The target was an SRPBCC domain-containing protein from Ignavibacteria, possibly a single domain of a longer chain.

Target sequence: MKITKPHRISRTYKQKIKAKPSLVFPLLCPNREVDWVNGWLPEEIISNSGLAELDCVFTTTNDKGKAFWIVTKYEPENFMLEIAKIVPDYYLSNIRISINDNQDNGSDLSVTYQLTSLSKNGNKKVDEFTEEYYKDFMEAWERELNYFLITGHKKEDK

Starting binder, an 84-residue minibinder: EEFSPEELERLRRPPDSSLNFTRAELEAALADPRTPPERREQIEQALRALDGDVAGALAWYEENPEPLGYDNVIEQLRALLAAQ

In silico complex, binder last:
Amino acid sequence: MKITKPHRISRTYKQKIKAKPSLVFPLLCPNREVDWVNGWLPEEIISNSGLAELDCVFTTTNDKGKAFWIVTKYEPENFMLEIAKIVPDYYLSNIRISINDNQDNGSDLSVTYQLTSLSKNGNKKVDEFTEEYYKDFMEAWERELNYFLITGHKKEDK
Amino acid sequence: EEFSPEELERLRRPPDSSLNFTRAELEAALADPRTPPERREQIEQALRALDGDVAGALAWYEENPEPLGYDNVIEQLRALLAAQ
């Protein structure tokens, strides 16, 4: 048994999305994100509704390996959700999203990623999750969602 | 057991928030050849409302009852009309 102090980082970004929270919250879903997130294509989604819900499990694979995801909080009435992402042998991520109305009939999203390393190689991944990287990631997310909202299709050049 | 393609299509319909966008943004989206026909009609109603014909835009939405997203647009148009 090994007990260690955490190698951990947390980053929060606030986004402005041009739709009311009731329209935005359902789009924060592994099935719905296929329509607006560039490069997003889960391998499997295990869900009673076919959408995000409490205990929804989904899997993704990229050039860095397989990830396992579970929805750990799902409160559509409060526009709050939390997702755990596990990248085996590297890190665990807790993702927390909350949505509030804004004065422009839109949404202010607070998106927090917290990464905890599981290995020496995971330490490198956590360290690479810089403030600049997170900002670029979240700005792309914001642009892609707003583009989908006005045009009804993904922002890709295709 | 898997979901049918038809069930999945109903779950993935884009919401309508056209009233949250500026005239310039709406016109740019209308000029985009990839914008689907239904979204073009929705953008045209948003432009119609910006031109002052809120009642006409509202009538279009009320005559074309679609489940997802339209309740929010109808509510916004009713509020705009009441403020005239």
């Amino acid at each position: 048994m090994k007990i260690t102090k955490p190698h951990r980082i947390s980053r929060t970004y606030k986004q402005k999305i041009k739709a009311k929270p009731s329209l935005v919250f359902p789009l924060l879903c592994p099935n719905r994100e296929v329509d607006w997130v560039n490069g997003w294509l889960p391998e499997e989604i295990i869900s009673n509704s076919g959408l995000a819900e409490l205990d929804c499990v989904f899997t993704t694979t990229n050039d860095k390996g397989k990830a396992f995801w579970i929805v750990t909080k799902y409160e559509p009435e409060n526009f709050m959700l939390e997702i755990a992402k596990i990248v085996p042998d590297y890190y665990l991520s807790n993702i927390r999203i909350s949505i509030n109305d804004n004065q422009d009939n839109g949404s202010d999203l607070s998106v927090t990623y917290q990464l905890t390393s599981l290995s020496k190689n995971g330490n490198k991944k956590v360290d690479e999750f810089t403030e600049e990287y997170y900002k670029d990631f979240m700005e792309a997310w914001e642009r892609e969602l707003n583009y989908f909202l006005i045009t009804g299709h993904k922002k890709e050049d295709k | 057991e898997e979901f049918s393609p038809e069930e999945l299509e109903r779950l993935r319909r884009p919401p309508d928030s056209s009233l949250n966008f500026t005239r310039a943004e709406l016109e740019a989206a209308l000029a985009d050849p990839r914008t689907p026909p239904e979204r073009r009609e929705q953008i045209e109603q948003a432009l119609r409302a910006l031109d002052g014909d809120v009642a006409g835009a509202l009538a279009w939405y009320e005559e074309n009852p679609e489940p997802l997203g339209y309740d929010n647009v109808i509510e916004q148009l009713r509020a705009l009309l009441a403020a005239q």

The site on the target comprised a helix end and adjoining loop from Tyr147 to His153, the stretch from Lys18 to Leu23, and patches around Arg32, Gly50 and Asn105. All structures and binding changes described here came from a computational model, and none was observed experimentally. Each mutant was built on the template, the best design up to that point, and compared with it.

The first mutant combined Pro36Leu and Asn72Asp. The binder's loop residue Pro36 had only grazed target Thr151 to His153, while its helical Asn72 hydrogen-bonded to Ser22 and lay against Leu23. Predicted affinity increased, and this mutant became the template. Leu36 formed a backbone-to-backbone hydrogen bond with target Thr151, and Asp72 made a salt bridge with target Lys20. Either could have outweighed the hydrogen bonds lost elsewhere, but their contributions were not separated.

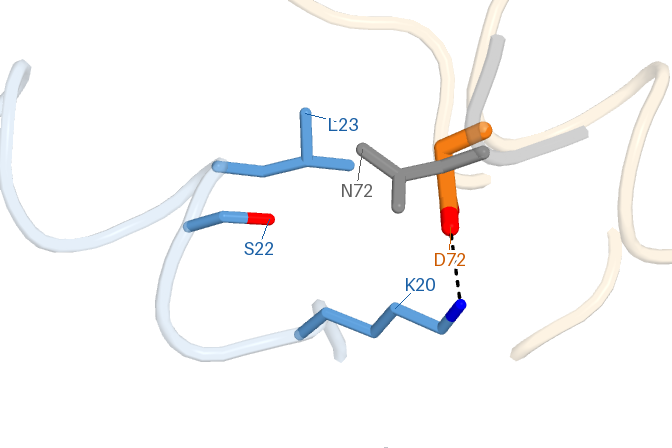
Asn72Asp beside target Lys20, Ser22 and Leu23, with the old side chain in gray, the new one in orange and target residues in blue. In every panel, a dashed line is a polar contact in that particular model; the text goes by what most predictions agree on, which may be fewer bonds.

Pro15Tyr changed a binder loop residue that had rested on target Leu23 and Leu27. It was predicted to boost binding greatly and was carried forward. Tyr15 packed on target Phe148 and Leu149 and hydrogen-bonded to the Phe148 backbone. A large ring with a polar tip probably suited this hydrophobic helix end, enough to offset the loss of two backbone hydrogen bonds to target Arg32.

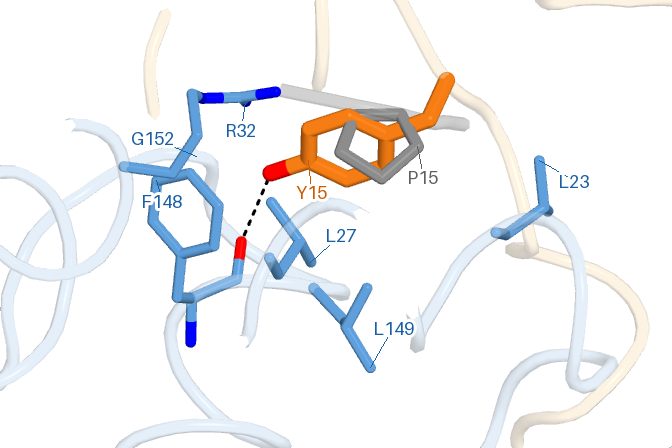
Pro15Tyr with target Leu23, Leu27, Phe148 and Leu149.

Leu36Arg, Arg39Lys and Leu68Phe came together. Binder Leu36 had bonded to the target's Thr151 backbone, helical Arg39 to the backbones of Leu149 and Ile150, and loop residue Leu68 had no steady contact. Predicted affinity was higher, and all three entered the template. Arg36 kept the backbone bond, Lys39 kept only the bond to Leu149, and Phe68 brushed target Leu23. These contacts did not explain the gain.

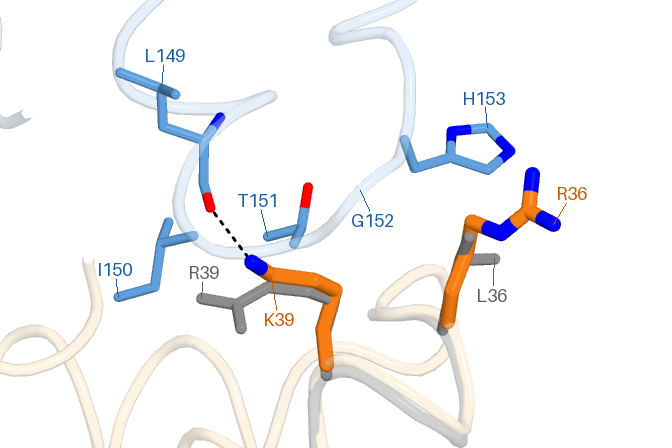
Arg39Lys and Leu36Arg beside target Leu149 to His153.

The next mutant carried Phe3Tyr, Gly69His and Asp71Phe. Binder Phe3 had packed on the target's Ser49–Gly50 loop; in a binder helix, Gly69 had skimmed Leu23 and Asp71 had no lasting contact. Predicted affinity decreased sharply, and the template stayed. Tyr3 added hydrogen bonds to the loop's backbone and Phe71 reached target Leu23, but His69 made no steady contact, and binder Leu11 and Arg12 lost packing. New contacts evidently did not guarantee a better design.

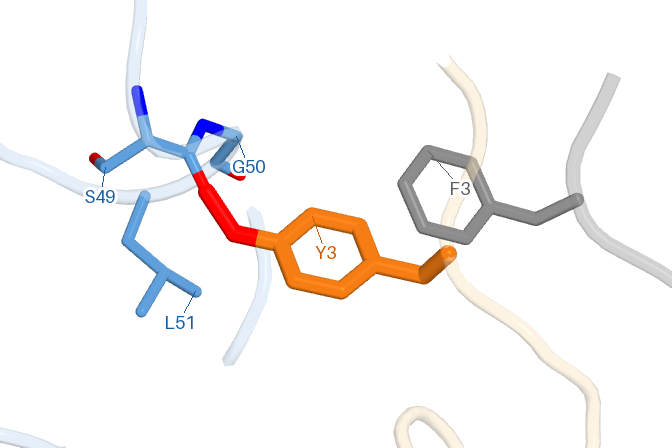
Phe3Tyr near target Ser49, Gly50 and Leu51, with the old binder laid onto the new pose.

Lys39Thr shortened the binder side chain that bonded to the target's Leu149 backbone and lay along Ile150 to Gly152. It was predicted to diminish binding severely and was dropped. Thr39 reached only Thr151, bonding to its backbone, and binder Ile43 came away from Ile150. Helix ends expose backbone carbonyls, which a long, positively charged side chain can cap; threonine probably lacked the reach and charge.

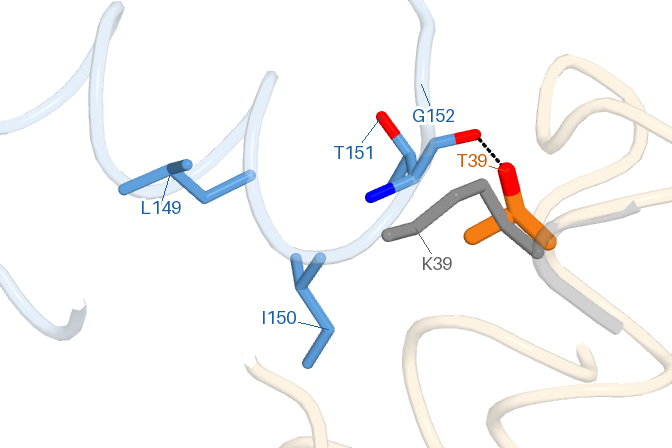
Lys39Thr with target Leu149 to Gly152.

Asp32Asn and Arg34Glu altered two binder loop residues that hydrogen-bonded to target Tyr147, with Arg34 also resting on His153. Predicted affinity was essentially unchanged, and the template was retained. The replacements made the same contacts, suggesting that hydrogen bonding mattered more here than charge, although opposing effects could have cancelled.

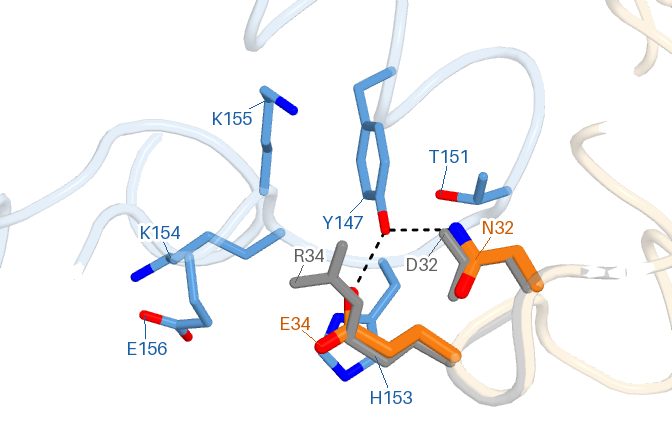
Arg34Glu and Asp32Asn around target Tyr147 and His153.

Arg12Phe, Lys39Leu and Phe68Tyr followed. The binder's loop residue Arg12 had a salt bridge to target Asp35 and a hydrogen bond to Asn31, while lying near the like-charged Arg32. Lys39 had capped the target helix, and Phe68 had lightly touched Leu23. Predicted affinity was much lower, so none was kept. Phe12 packed only on Arg32, Leu39 only on Thr151, and Tyr68 on nothing consistently. Losing polar anchors at two places was a plausible cause.

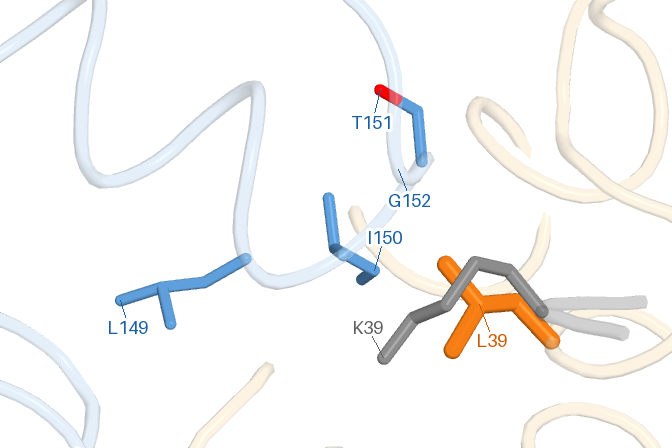
Lys39Leu beside target Leu149 to Gly152.

Gly69Ile added a branched side chain where the binder helix had just skirted target Leu23. Predicted affinity decreased steeply, and the mutation was discarded. Ile69 found no steady partner, while binder Tyr15 shifted toward Leu23 and lost its hydrogen bond to Phe148. Glycine may have allowed a close fit or local backbone shape that side chains disturbed, which would also fit the histidine mutant.

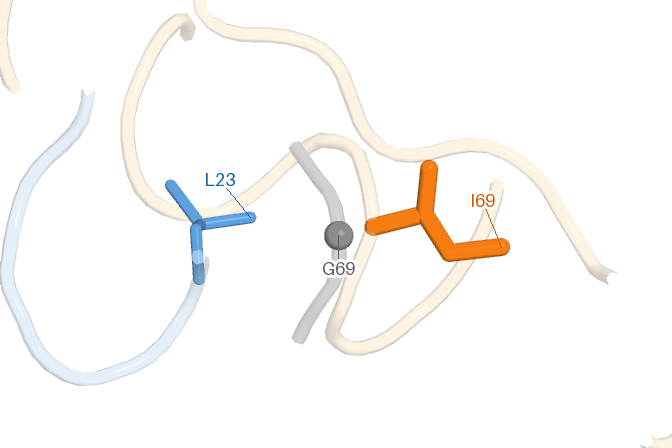
Gly69Ile near target Leu23.

Another mutant joined Leu11Arg, Asn20Arg and Lys39Tyr. The binder's helical Leu11 had packed on target Gly50 and Leu51, loop residue Asn20 had touched Lys18 and bonded to the Asn105 backbone, and Lys39 had bonded to Leu149. The combination was predicted to diminish binding markedly and was set aside. Arg11 gained a hydrogen bond to the Ser49 backbone, but Arg20 and Tyr39 packed without their predecessors' hydrogen bonds, and Tyr15 lost its own. Those losses, or placing arginine beside target Lys18, could have been responsible.

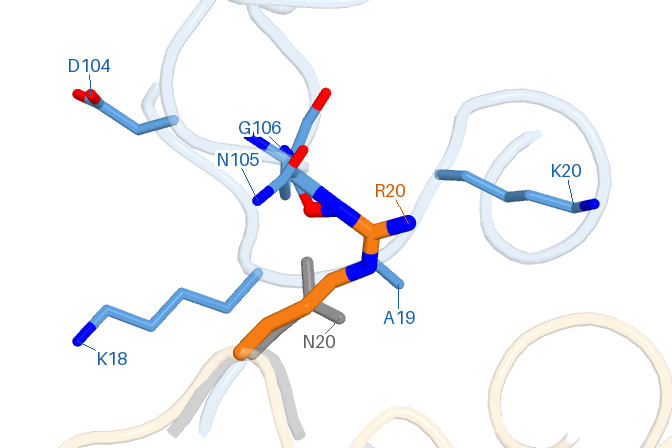
Asn20Arg among target Lys18, Ala19, Asn105 and Gly106.

Leu8Gln and Asn20Val changed a binder helix residue that barely reached target Asn31 and the asparagine bonded to the Asn105 backbone. Predicted affinity was far lower, and the template stood. Gln8 had no stable contact; Val20 packed on target Lys18 and Asn105, but its side chain could not hydrogen-bond. Both replacements of Asn20 had lost that bond, hinting that it mattered, though neither was tested alone.

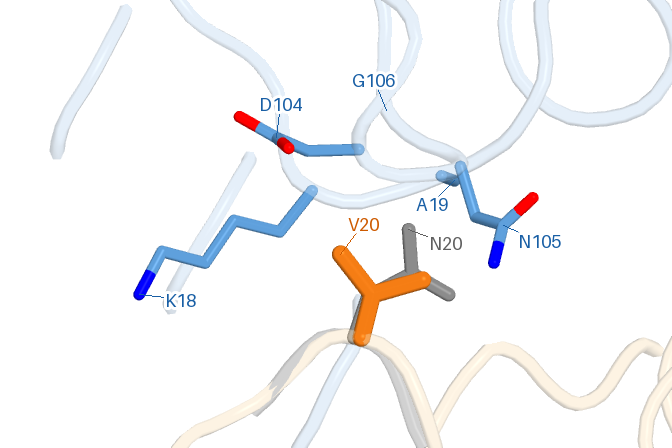
Asn20Val with target Lys18 and Asn105.

Leu26Met replaced a binder helix residue that packed on target Ile150. Predicted affinity stayed about level, and leucine was retained. Met26 made no steady contact, so this piece of packing appeared dispensable, perhaps because other binder residues also covered Ile150.

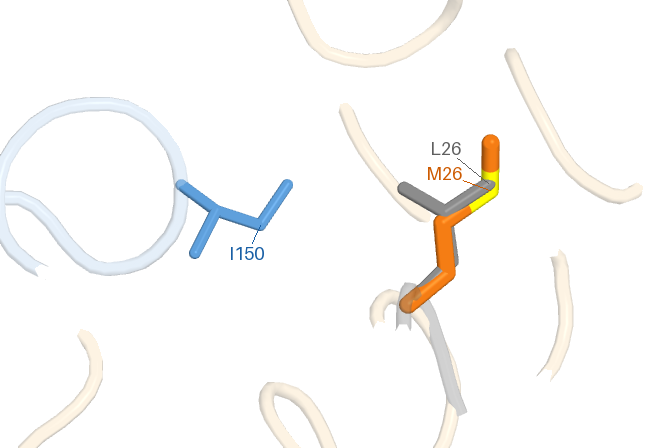
Leu26Met near target Ile150.

Arg36Pro was paired with Gly69Ser. Binder Arg36 had shared a backbone hydrogen bond with target Thr151 and packed on Gly152, while Gly69 had grazed Leu23. Predicted affinity decreased substantially, and both were rejected. Pro36 barely met Thr151, and Ser69 had no steady contact. Proline lacks the backbone NH that leucine and arginine could offer, a likely handicap, but the loss of glycine could also have accounted for the result.

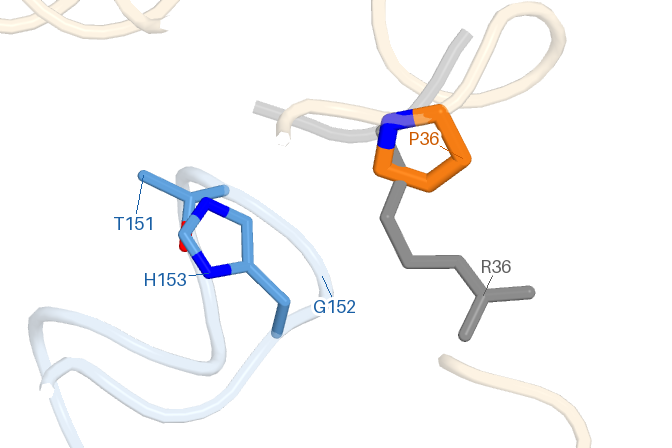
Arg36Pro beside target Thr151, Gly152 and His153.

Leu11Val, Phe21Gln and Ile43Tyr changed three hydrophobic binder residues. Leu11 had lain on target Gly50 and Leu51, loop residue Phe21 on Lys18, Leu149 and Ile150, and helical Ile43 on Ile150. Predicted affinity was much lower, and the mutant was abandoned. The model could not place this binder reliably, so no new contacts could be read and no single mutation blamed.

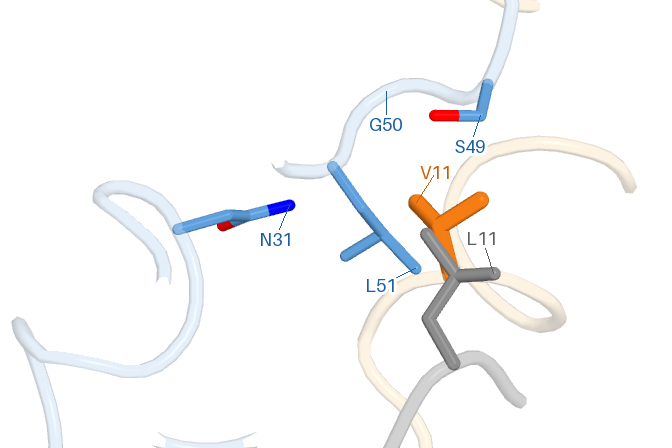
Leu11Val near target Asn31, Ser49, Gly50 and Leu51.

Thr35Gln lengthened a binder loop residue that packed on target Thr151. It was predicted to diminish binding strongly and was not adopted. Gln35 made only glancing contacts, the neighboring Arg36 lost its backbone bond to Thr151, and binder Phe21 left Leu149. Compact, branched threonine probably helped hold this loop in register.

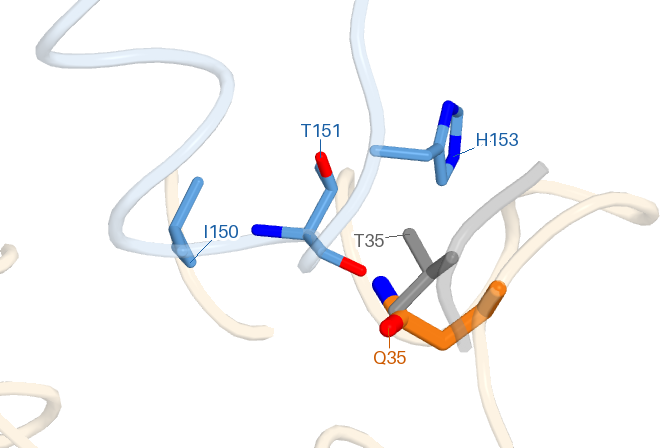
Thr35Gln with target Ile150, Thr151 and His153.

Tyr15Pro restored the starting residue where the binder's tyrosine had bonded to target Phe148 and packed on it and Leu149. Predicted affinity decreased greatly, so tyrosine stayed. Pro15 settled on Leu23, Leu27 and Leu149, and a backbone bond from binder Arg13 to target Arg32 returned. These apparently could not replace the grip on Phe148, mirroring the forward mutation.

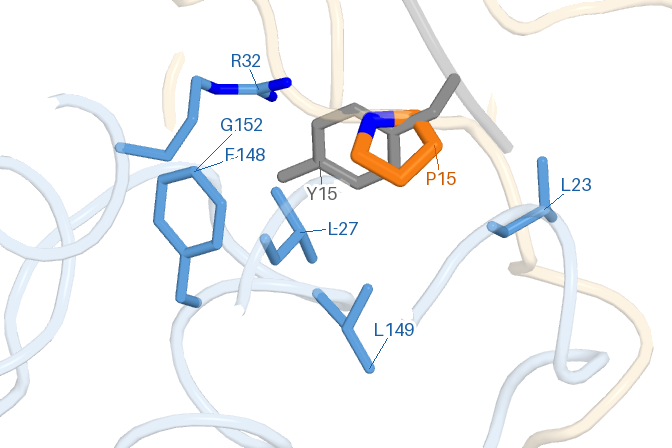
Tyr15Pro with target Leu23, Leu27, Phe148 and Leu149.

Phe21Met exchanged the binder ring that spanned target Lys18, Leu149 and Ile150 for a flexible chain. Predicted affinity was far lower, and the template was unchanged. Met21 still touched Lys18 and Ile150 but missed Leu149, suggesting that the patch needed a broad, rigid side chain as well as hydrophobicity.

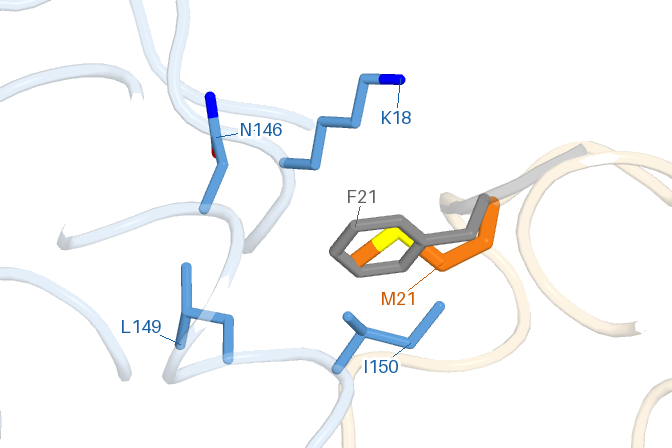
Phe21Met among target Lys18, Leu149 and Ile150.

The best design was the third mutant, differing from the start by Pro15Tyr, Pro36Arg, Arg39Lys, Leu68Phe and Asn72Asp. Its predicted affinity was far higher than the starting binder's, and its interface was modelled with confidence.

Final sequence: EEFSPEELERLRRPYDSSLNFTRAELEAALADPRTRPEKREQIEQALRALDGDVAGALAWYEENPEPFGYDDVIEQLRALLAAQ

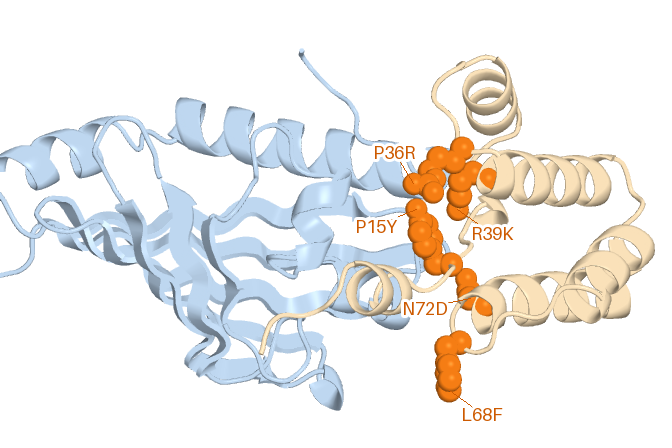
The final complex, with the target in pale blue, the binder in pale orange and side chains that differ from the start as orange spheres.

Overall, the predictions favored a binder that gripped the target's helix end and loop from Phe148 to Gly152. Single mutations supported binder Tyr15 for packing and hydrogen bonding at Phe148, aromatic Phe21 over Leu149 and Ile150, compact Thr35 against Thr151, a long basic residue at 39 reaching the Leu149 backbone, and glycine at 69. Combined mutations gave weaker support for a non-proline residue at 36, Asn20 bonding to target Asn105, Arg12 pairing with target Asp35, and an acid at 72 near target Lys20. Binder positions 26, 32 and 34 tolerated the changes tried. The predictions argued against proline at 15, flexible replacements at 21 or 35, uncharged residues at 39 and added bulk at 69.